Target thioesterase from Actinomycetes: MTHRDAFNAALAHLVPQAHRMGVRAVELEPGRIACRVPLDGNGNHIGTMYAGVLFTVAEVLGGGICLPSFDLTRYYPVVRSVRIDFTKPARTDVVAEAALDGIEAIRTEVQAHGRADFTLNATLRDTTGIVVASTEGAYQLRAR

Starting minibinder, 64 residues: ESEIVKEFRKRLKEAEEKGLSDRDAFLIFLQAVKEAVEQGDEEQADKPYEELMKKLEERKKRNQ

The two are predicted to dock like this:
């Protein structure tokens, strides 16, 4: 099974609220992640996606992007802060995607000092390709 | 059987002796997936997944 399939299989047990929203990885490889969340079941009274759902699909990227690159029995990611800007209404399913550079530097730092900071910036797009939100995420990988 | 499957079973057993949570079991499984993909043989994690799901189902029945 692929990294993507493994993340999706584990999500119900590791992040059950994201799983109930229908969050699923559509791409997961070293240094790259994309997750989708459906509008159905996640809309507000005017038919746009709840802001909390948009935050959730972006926030889980920080944990998910660690799966291909780090031994999560030895290390765990934590979110430090996430800023989200809502730029347009989300009236369809949404895909959040992010990339991470410098994985070897993160590995060296966490091995040497028991923790390493990393930044993950996500772009959230509707099914027409329009950006509906963006995030700036500060995360930390920690030794257990 | 592959070394990935053998190592998965060993880690799972060691964690069970320490009071394995469902989270711990999934983290051990995710490490097996990482190792299988790194070796270019993603299918090697299929057996660990099947074994994990059986164990979790058995634990669920025992706790009902």
């Amino acid at each position: 099974m692929t990294h993507r399939d493994a993340f999706n299989a584990a999500l119900a047990h590791l992040v059950p609220q994201a799983h109930r929203m229908g969050v699923r990885a559509v791409e997961l490889e070293p240094g790259r992640i994309a997750c989708r969340v459906p509008l159905d079941g996640n809309g507000n009274h005017i038919g746009t996606m709840y802001a909390g759902v948009l935050f959730t699909v972006a926030e889980v990227l920080g944990g998910g992007i660690c799966l291909p690159s780090f031994d999560l029995t030895r290390y765990y990611p934590v979110v430090r802060s996430v800023r989200i800007d809502f730029t347009k209404p989300a009236r369809t399913d949404v895909v959040a995607e992010a990339a991470l550079d410098g994985i070897e530097a993160i590995r060296t730092e966490v091995q040497a000092h028991g923790r390493a900071d990393f930044t993950l910036n996500a772009t959230l797009r509707d099914t027409t390709g329009i950006v509906v939100a963006s995030t700036e995420g500060a995360y930390q990988l920690r030794a257990r | 059987e592959s070394e990935i499957v053998k190592e998965f079973r060993k880690r799972l057993k060691e964690a069970e002796e320490k009071g394995l949570s469902d989270r711990d079991a999934f983290l051990i499984f995710l490490q097996a997936v990482k190792e299988a993909v790194e070796q270019g043989d993603e299918e090697q994690a299929d057996k660990p997944y099947e074994e994990l799901m059986k164990k979790l189902e058995e634990r669920k029945k025992r706790n009902q």

The site spans the target's N-terminal Met1 and Thr2, the helix from His3 to Leu14, and Leu67 with the loop that follows it. Binder helix 2 lays Phe26, Phe29, Leu30, Val33 and Val37 along the target helix and reaches the loop with Gln31 and Lys34. Binder helix 3 meets target Met1 through Glu42, Asp46 and Tyr49.

All structures and outcomes here are computed, not measured by experiment. Each mutant is made from, and compared with, the parent sequence, meaning the best design so far.

## Mutant 1

Once F26M, F29L and L30F are introduced, the predicted interaction weakens sharply. Binder Met26 and Phe30 keep the old contacts and both reach target Leu14, with Phe30 also touching target Phe7. Binder Leu29 loses the ring's packing on target Met1 and Ala6. Touching more of the target need not mean fitting it better.

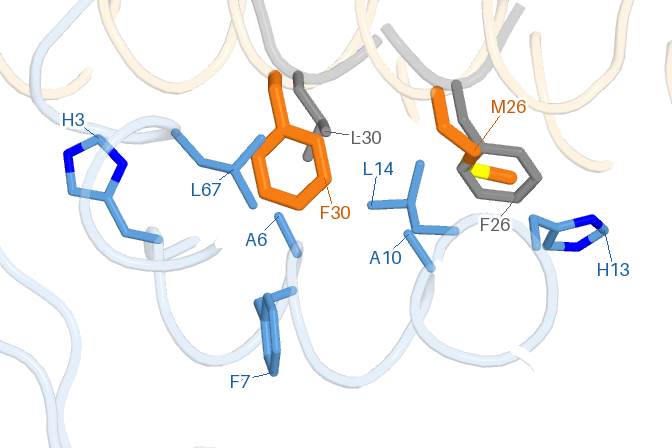
L30F and F26M beside target Phe7, Ala10, His13 and Leu14, with old side chains gray, new ones orange and target residues blue. Here and below, any dashes link polar atoms that lie close in one sampled model; the text goes by what most predictions agree on, which may be fewer bonds.

## Mutant 2

E43D with Y49S sends predicted affinity far down, and no reliable binding pose emerges. Binder Glu43 only grazes target Met1 in the parent sequence, whereas Tyr49 covers target Met1 and Ala9, so losing the ring is the likelier cause.

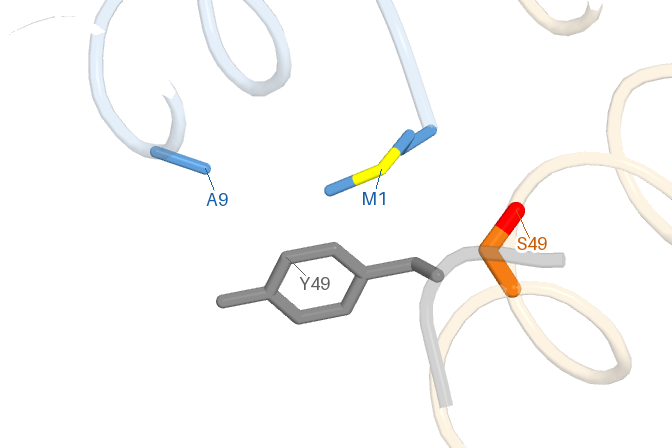
Y49S near target Met1 and Ala9, with the mutant overlaid on the parent's pose.

## Mutant 3

For F29L with E42D, the prediction is essentially no difference. Binder Leu29 only brushes target Met1, but Val33 and Asp42 now pack against that residue, and Asp42 retains the backbone hydrogen bond to it. These contacts may make up for the missing ring. Neither change is kept.

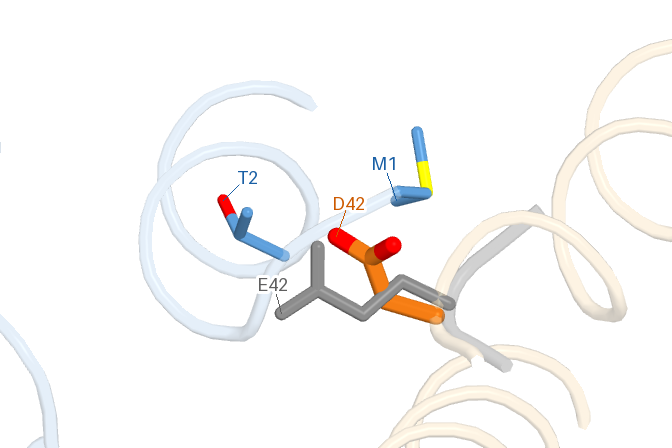
E42D beside target Met1 and Thr2.

## Mutant 4

The computed binding call for K34H, E42D and L56D is a large loss. Binder Lys34 lies along target Pro68, Ser69 and Phe70; the shorter histidine hydrogen-bonds to the Pro68 backbone but gives up Phe70. Binder Asp56, like the leucine it replaces, hardly reaches target His13. Since mutant 3 tolerates E42D, suspicion falls on the other two changes.

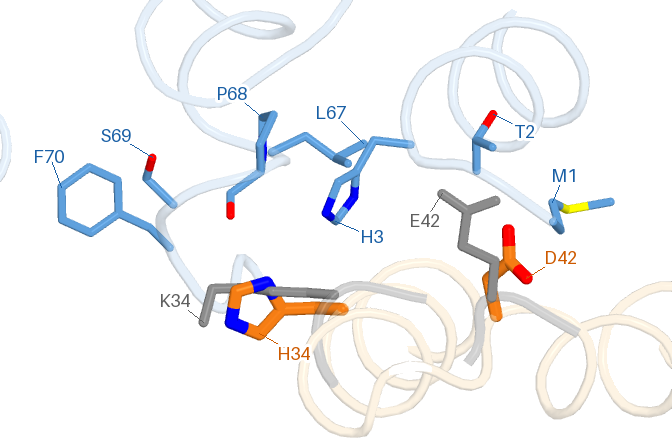
K34H and E42D with target Met1, Thr2, Pro68, Ser69 and Phe70.

## Mutant 5

With V33K, K34I and E42L in place, the modelled interaction is much weaker. The binder cannot be placed with confidence. Plausibly, lysine is ill suited to valine's nonpolar spot on target Ala6, or branched isoleucine cannot follow the target loop.

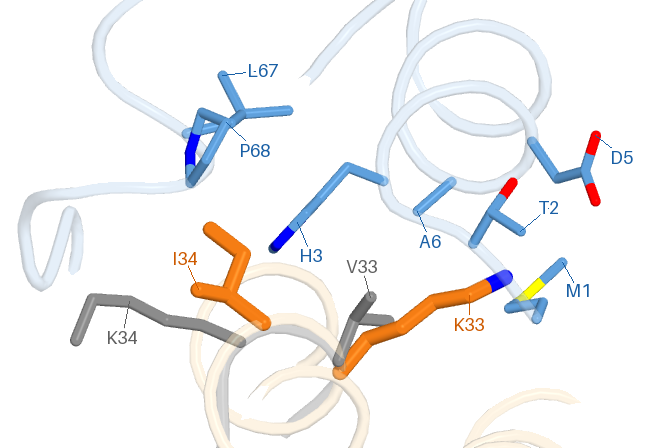
K34I and V33K overlaid on the parent's pose, near target His3, Ala6 and Pro68.

## Mutant 6

F29M, V33G and Y49F bring a steep drop in expected affinity, and the pose is uncertain. All three alter binder side chains that rest on target Met1 or Ala6. Glycine also tends to destabilize helices, which may contribute.

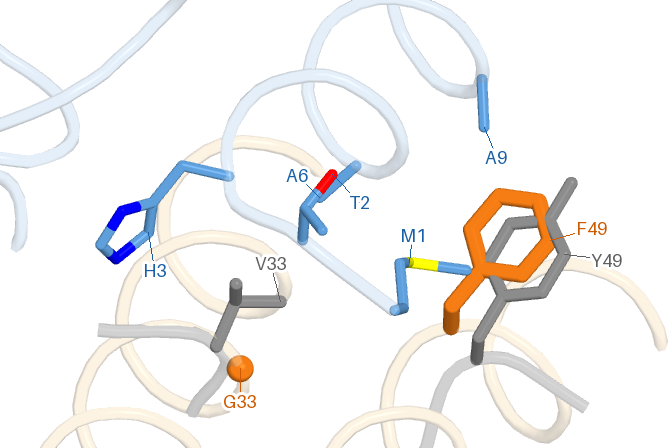
Y49F and V33G near target Met1, Ala6 and Ala9.

## Mutant 7

For L30V with A45Y, the prediction is far worse binding. The shorter binder Val30 keeps target Ala6 and Leu67 but loses Ala10, while Tyr45 engages target Met1 no more than alanine does. Binder Asp46 also loses its hydrogen bond to the Met1 backbone, so both regions may suffer.

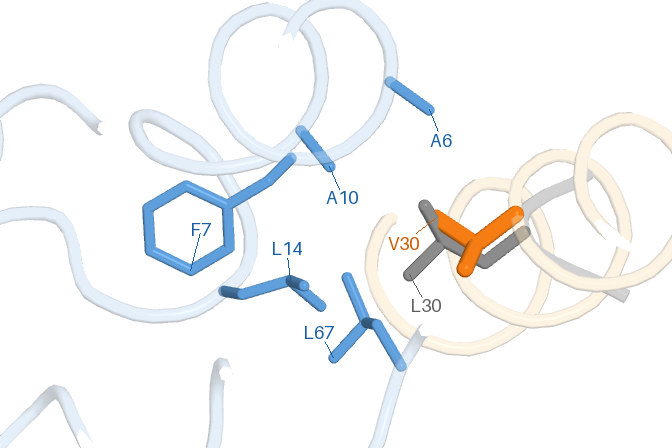
L30V among target Ala6, Ala10 and Leu67.

## Mutant 8

The modelled binding call for F26L, F29W and L30M is a heavy loss. Binder Leu26 adds target Leu14, Trp29 keeps target Met1 and Ala6, and Met30 trades target Ala10 for Phe7. These modest shifts do not explain the size of the loss.

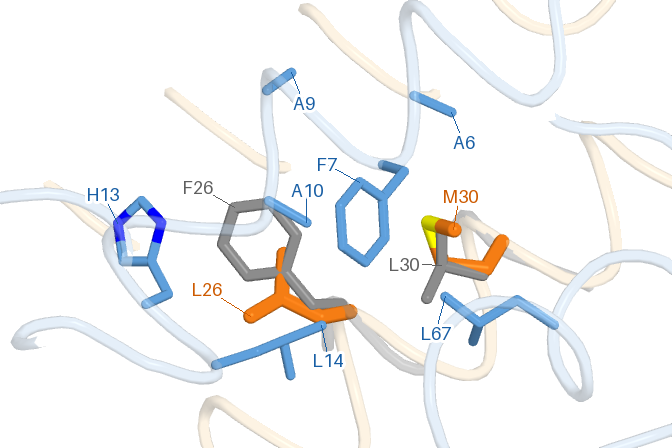
L30M and F26L against target Ala6, Phe7, Ala10 and Leu14.

## Mutant 9

Once L30Y, V37M and E42M are made, the predicted interaction weakens greatly. There is no dependable pose to inspect. Tyrosine may be too large and polar for binder Leu30's place among target Ala6, Ala10 and Leu67, but the methionines cannot be cleared.

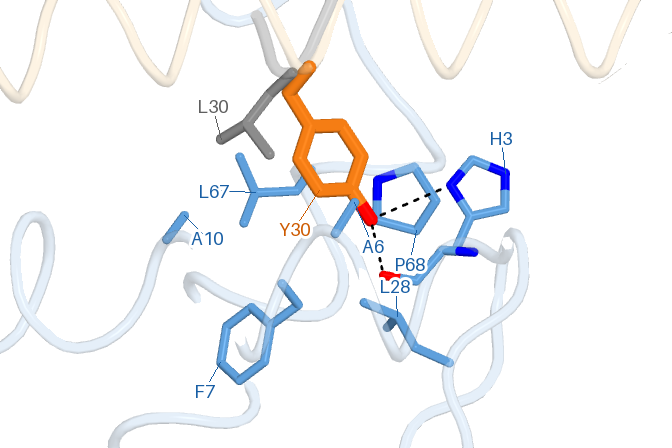
L30Y near target His3, Ala6, Ala10 and Leu67.

## Mutant 10

L30Y with V33F puts computed affinity far down. Binder Tyr30 hydrogen-bonds to target His3 but leaves Ala10, and binder Phe33 spreads from target Ala6 onto Met1, Thr2 and His3. Binder Lys34 gains a hydrogen bond to the target Phe70 backbone yet stops packing on Ser69 and Phe70. The added bulk may shift helix 2 at a cost the new bonds do not repay.

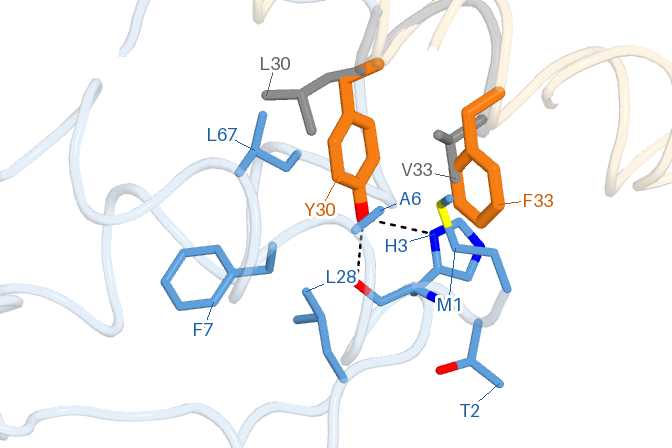
L30Y and V33F with target Met1, Thr2, His3 and Ala6.

## Mutant 11

E42Q with A45L is predicted to bind much worse. Binder Gln42 keeps the backbone bond to target Met1 and moves its packing from Thr2 to Met1, as the tolerated aspartate does in mutant 3. That points tentatively to binder Leu45, which loses even alanine's faint contact with Met1.

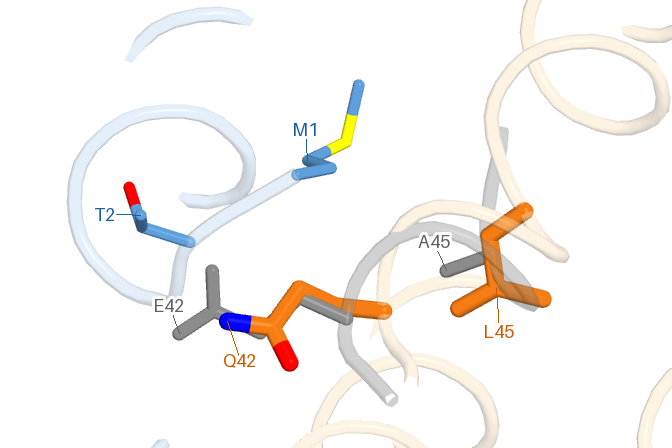
E42Q and A45L beside target Met1 and Thr2.

## Mutant 12

The predicted binding call for F26S, K34Q and Y49M is a large loss, with no trustworthy pose. The binder gives up rings that cover target Ala10, His13, Met1 and Ala9, and alters its loop contact too. Lost packing is a likely cause, though no change is isolated.

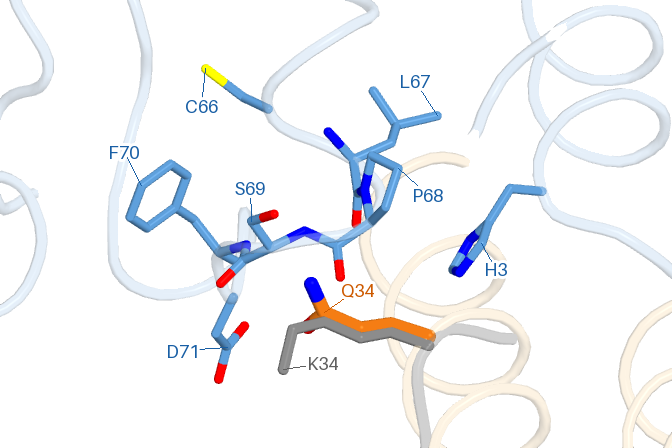
K34Q overlaid on the parent's pose, near target Pro68, Ser69 and Phe70.

## Mutant 13

Once Q31N and K34R are introduced, the predicted interaction strengthens. Binder Asn31 still rests on target Asp71. Binder Arg34 keeps target Pro68, Ser69 and Phe70, adds His3, and lacks lysine's close approach to the like-charged target Arg107. On binder helix 1, Arg11 gains a salt bridge to target Asp71 and a hydrogen bond to Thr73. Longer reach and better charge pairing may both help, and the two changes enter the parent sequence together.

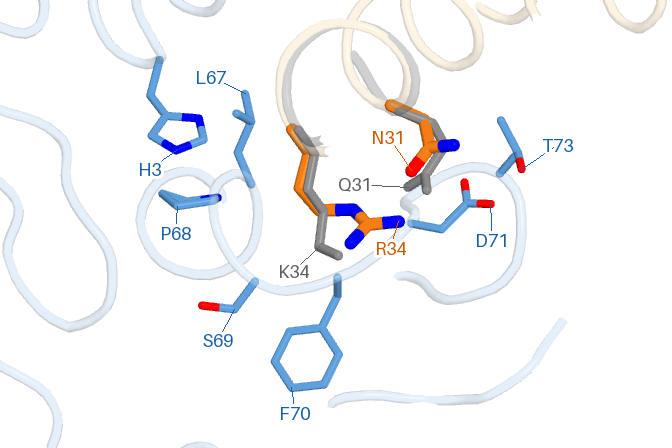
K34R and Q31N with target His3, Pro68, Ser69, Phe70 and Asp71.

## Mutant 14

A25L, F26Y and A45G move expected affinity up. Binder Tyr26 preserves the ring's packing on target Ala10 and His13 and adds a hydrogen bond to His13, a plausible but unisolated source of the gain. Binder position 25 still has no steady target contact, and Gly45 only skims target Met1. All three changes are carried forward.

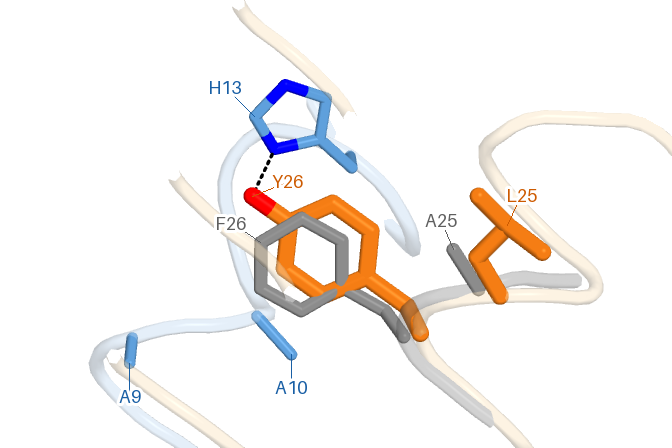
F26Y and A25L with target Ala9, Ala10 and His13.

## Mutant 15

For R11A, N31T and G45F, the computed call is far worse, and the pose is unresolved. Alanine cannot make binder Arg11's bonds to target Asp71 and Thr73, and Thr31 alters another contact with Asp71. Binder Phe45 may also crowd the region near target Met1.

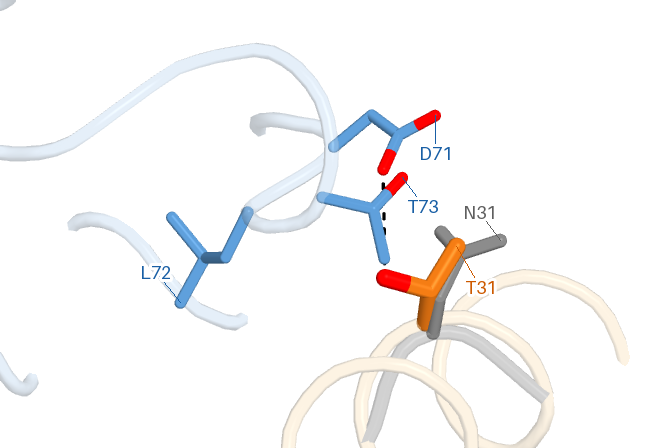
N31T near target Asp71, Leu72 and Thr73.

## Mutant 16

F29Y with N31Q gives a large loss in modelled binding. Binder Tyr29 keeps target Ala6 but loses Met1, while the restored Gln31 touches target Asp71 as asparagine does. A hydroxyl may be unwelcome in the nonpolar surroundings of position 29, although the reversion could also matter.

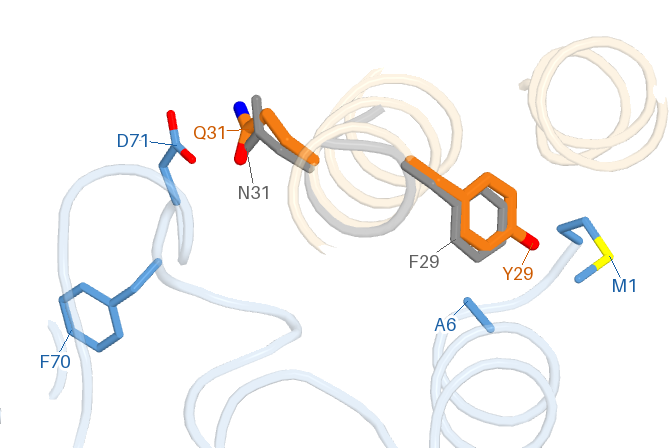
F29Y and N31Q with target Met1, Ala6 and Asp71.

## Mutant 17

With R11K, L27F and F29L introduced, the predicted interaction weakens. Binder Lys11 keeps the charge but not the bonds to target Asp71 and Thr73, and Leu29 comes away from target Met1 and Ala6. Binder Phe27 extends leucine's contact with target Leu72 to Leu14 and Thr73, apparently without making up the difference.

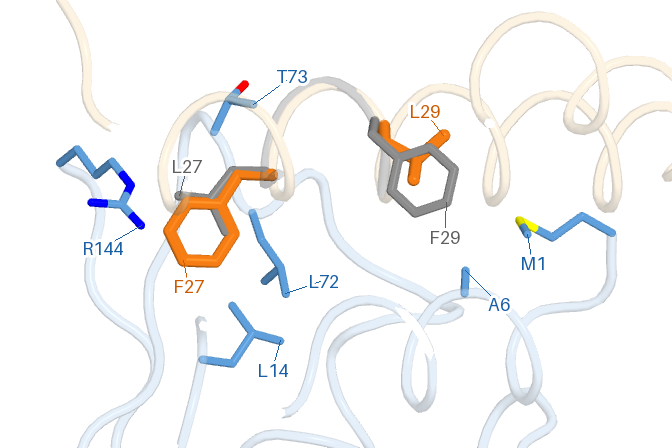
L27F and F29L with target Met1, Ala6, Leu14, Leu72 and Thr73.

## Mutant 18

F29Y, R34F and G45T take predicted affinity sharply down, leaving no reliable pose. Phenylalanine lacks the flexible reach of binder Arg34 across target His3 and the loop, which may matter, but F29Y is already suspect from mutant 16.

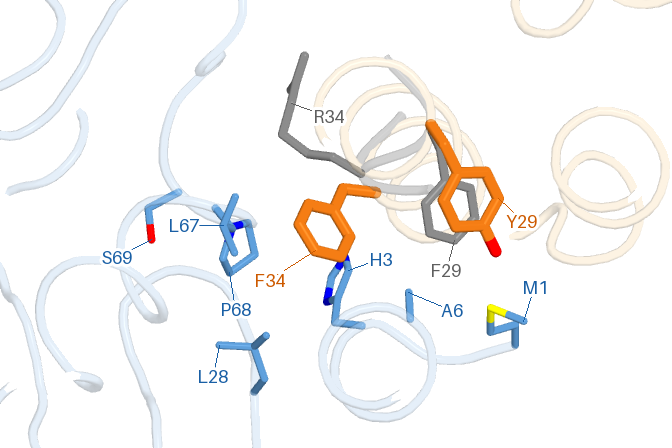
R34F and F29Y near target Met1, His3, Ala6, Pro68 and Ser69.

## Mutant 19

For E16D, D22A and P48A, the prediction is better binding. None of these binder positions has a steady target contact beforehand, and afterwards only Ala22 grazes target His13. Binder Arg23 gains a hydrogen bond to the His13 backbone, Leu30 reaches target Leu14, and Glu42 packs against target Met1. However, binder Arg11 loses its salt bridge and Tyr26 its hydrogen bond. The contacts do not clearly explain the gain; alanine's preference for helices may help indirectly. All three changes are kept.

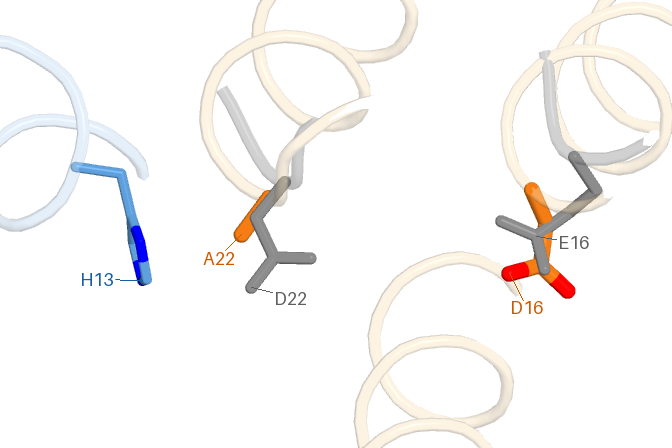
D22A and E16D with target His13.

## The resulting design

Mutant 19 is the best design overall and is predicted to bind far better than the start. It carries E16D, D22A, A25L, F26Y, Q31N, K34R, A45G and P48A.

Final sequence: ESEIVKEFRKRLKEADEKGLSARDLYLIFLNAVREAVEQGDEEQGDKAYEELMKKLEERKKRNQ

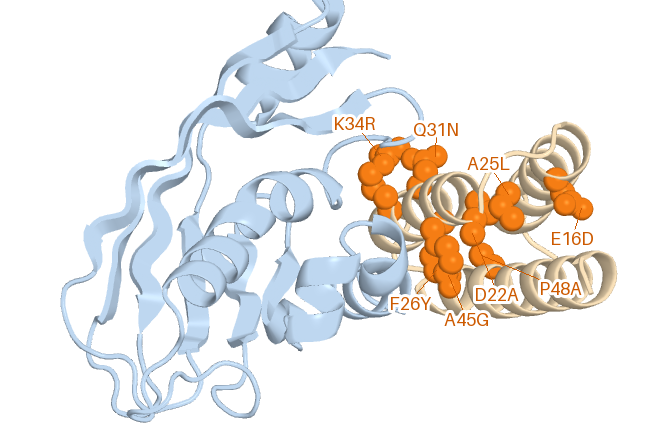
The whole final complex, target pale blue and binder pale orange, with side chains that differ from the start as orange spheres.

## What the target wants

Along the target helix, the predictions favor a closely fitted nonpolar face. That means leucine at binder position 30 against target Ala6, Ala10, Leu14 and Leu67, valines at binder 33 and 37, and an aromatic ring at binder 26, tyrosine in the best design, over target Ala10 and His13. Binder Arg23 adds hydrogen bonds to the backbone at that end of the site.

Around target Met1, they favor binder Phe29 and Tyr49, bonds to the target backbone from Glu42 and Asp46, and glycine or alanine at binder 45. Leucine at 29 with aspartate at 42 is tolerated. At the target loop, they favor binder Arg34 together with Asn31, and Arg11 within reach of target Thr73.

They disfavor mutants that replace binder Leu30 or Val33, strip the ring from 26 or 49, put tyrosine at 29, enlarge 45 beyond alanine, or abandon a long basic side chain at 34. Every mutant combines changes, so these preferences are inferences, and extra contacts alone are a poor guide to predicted binding.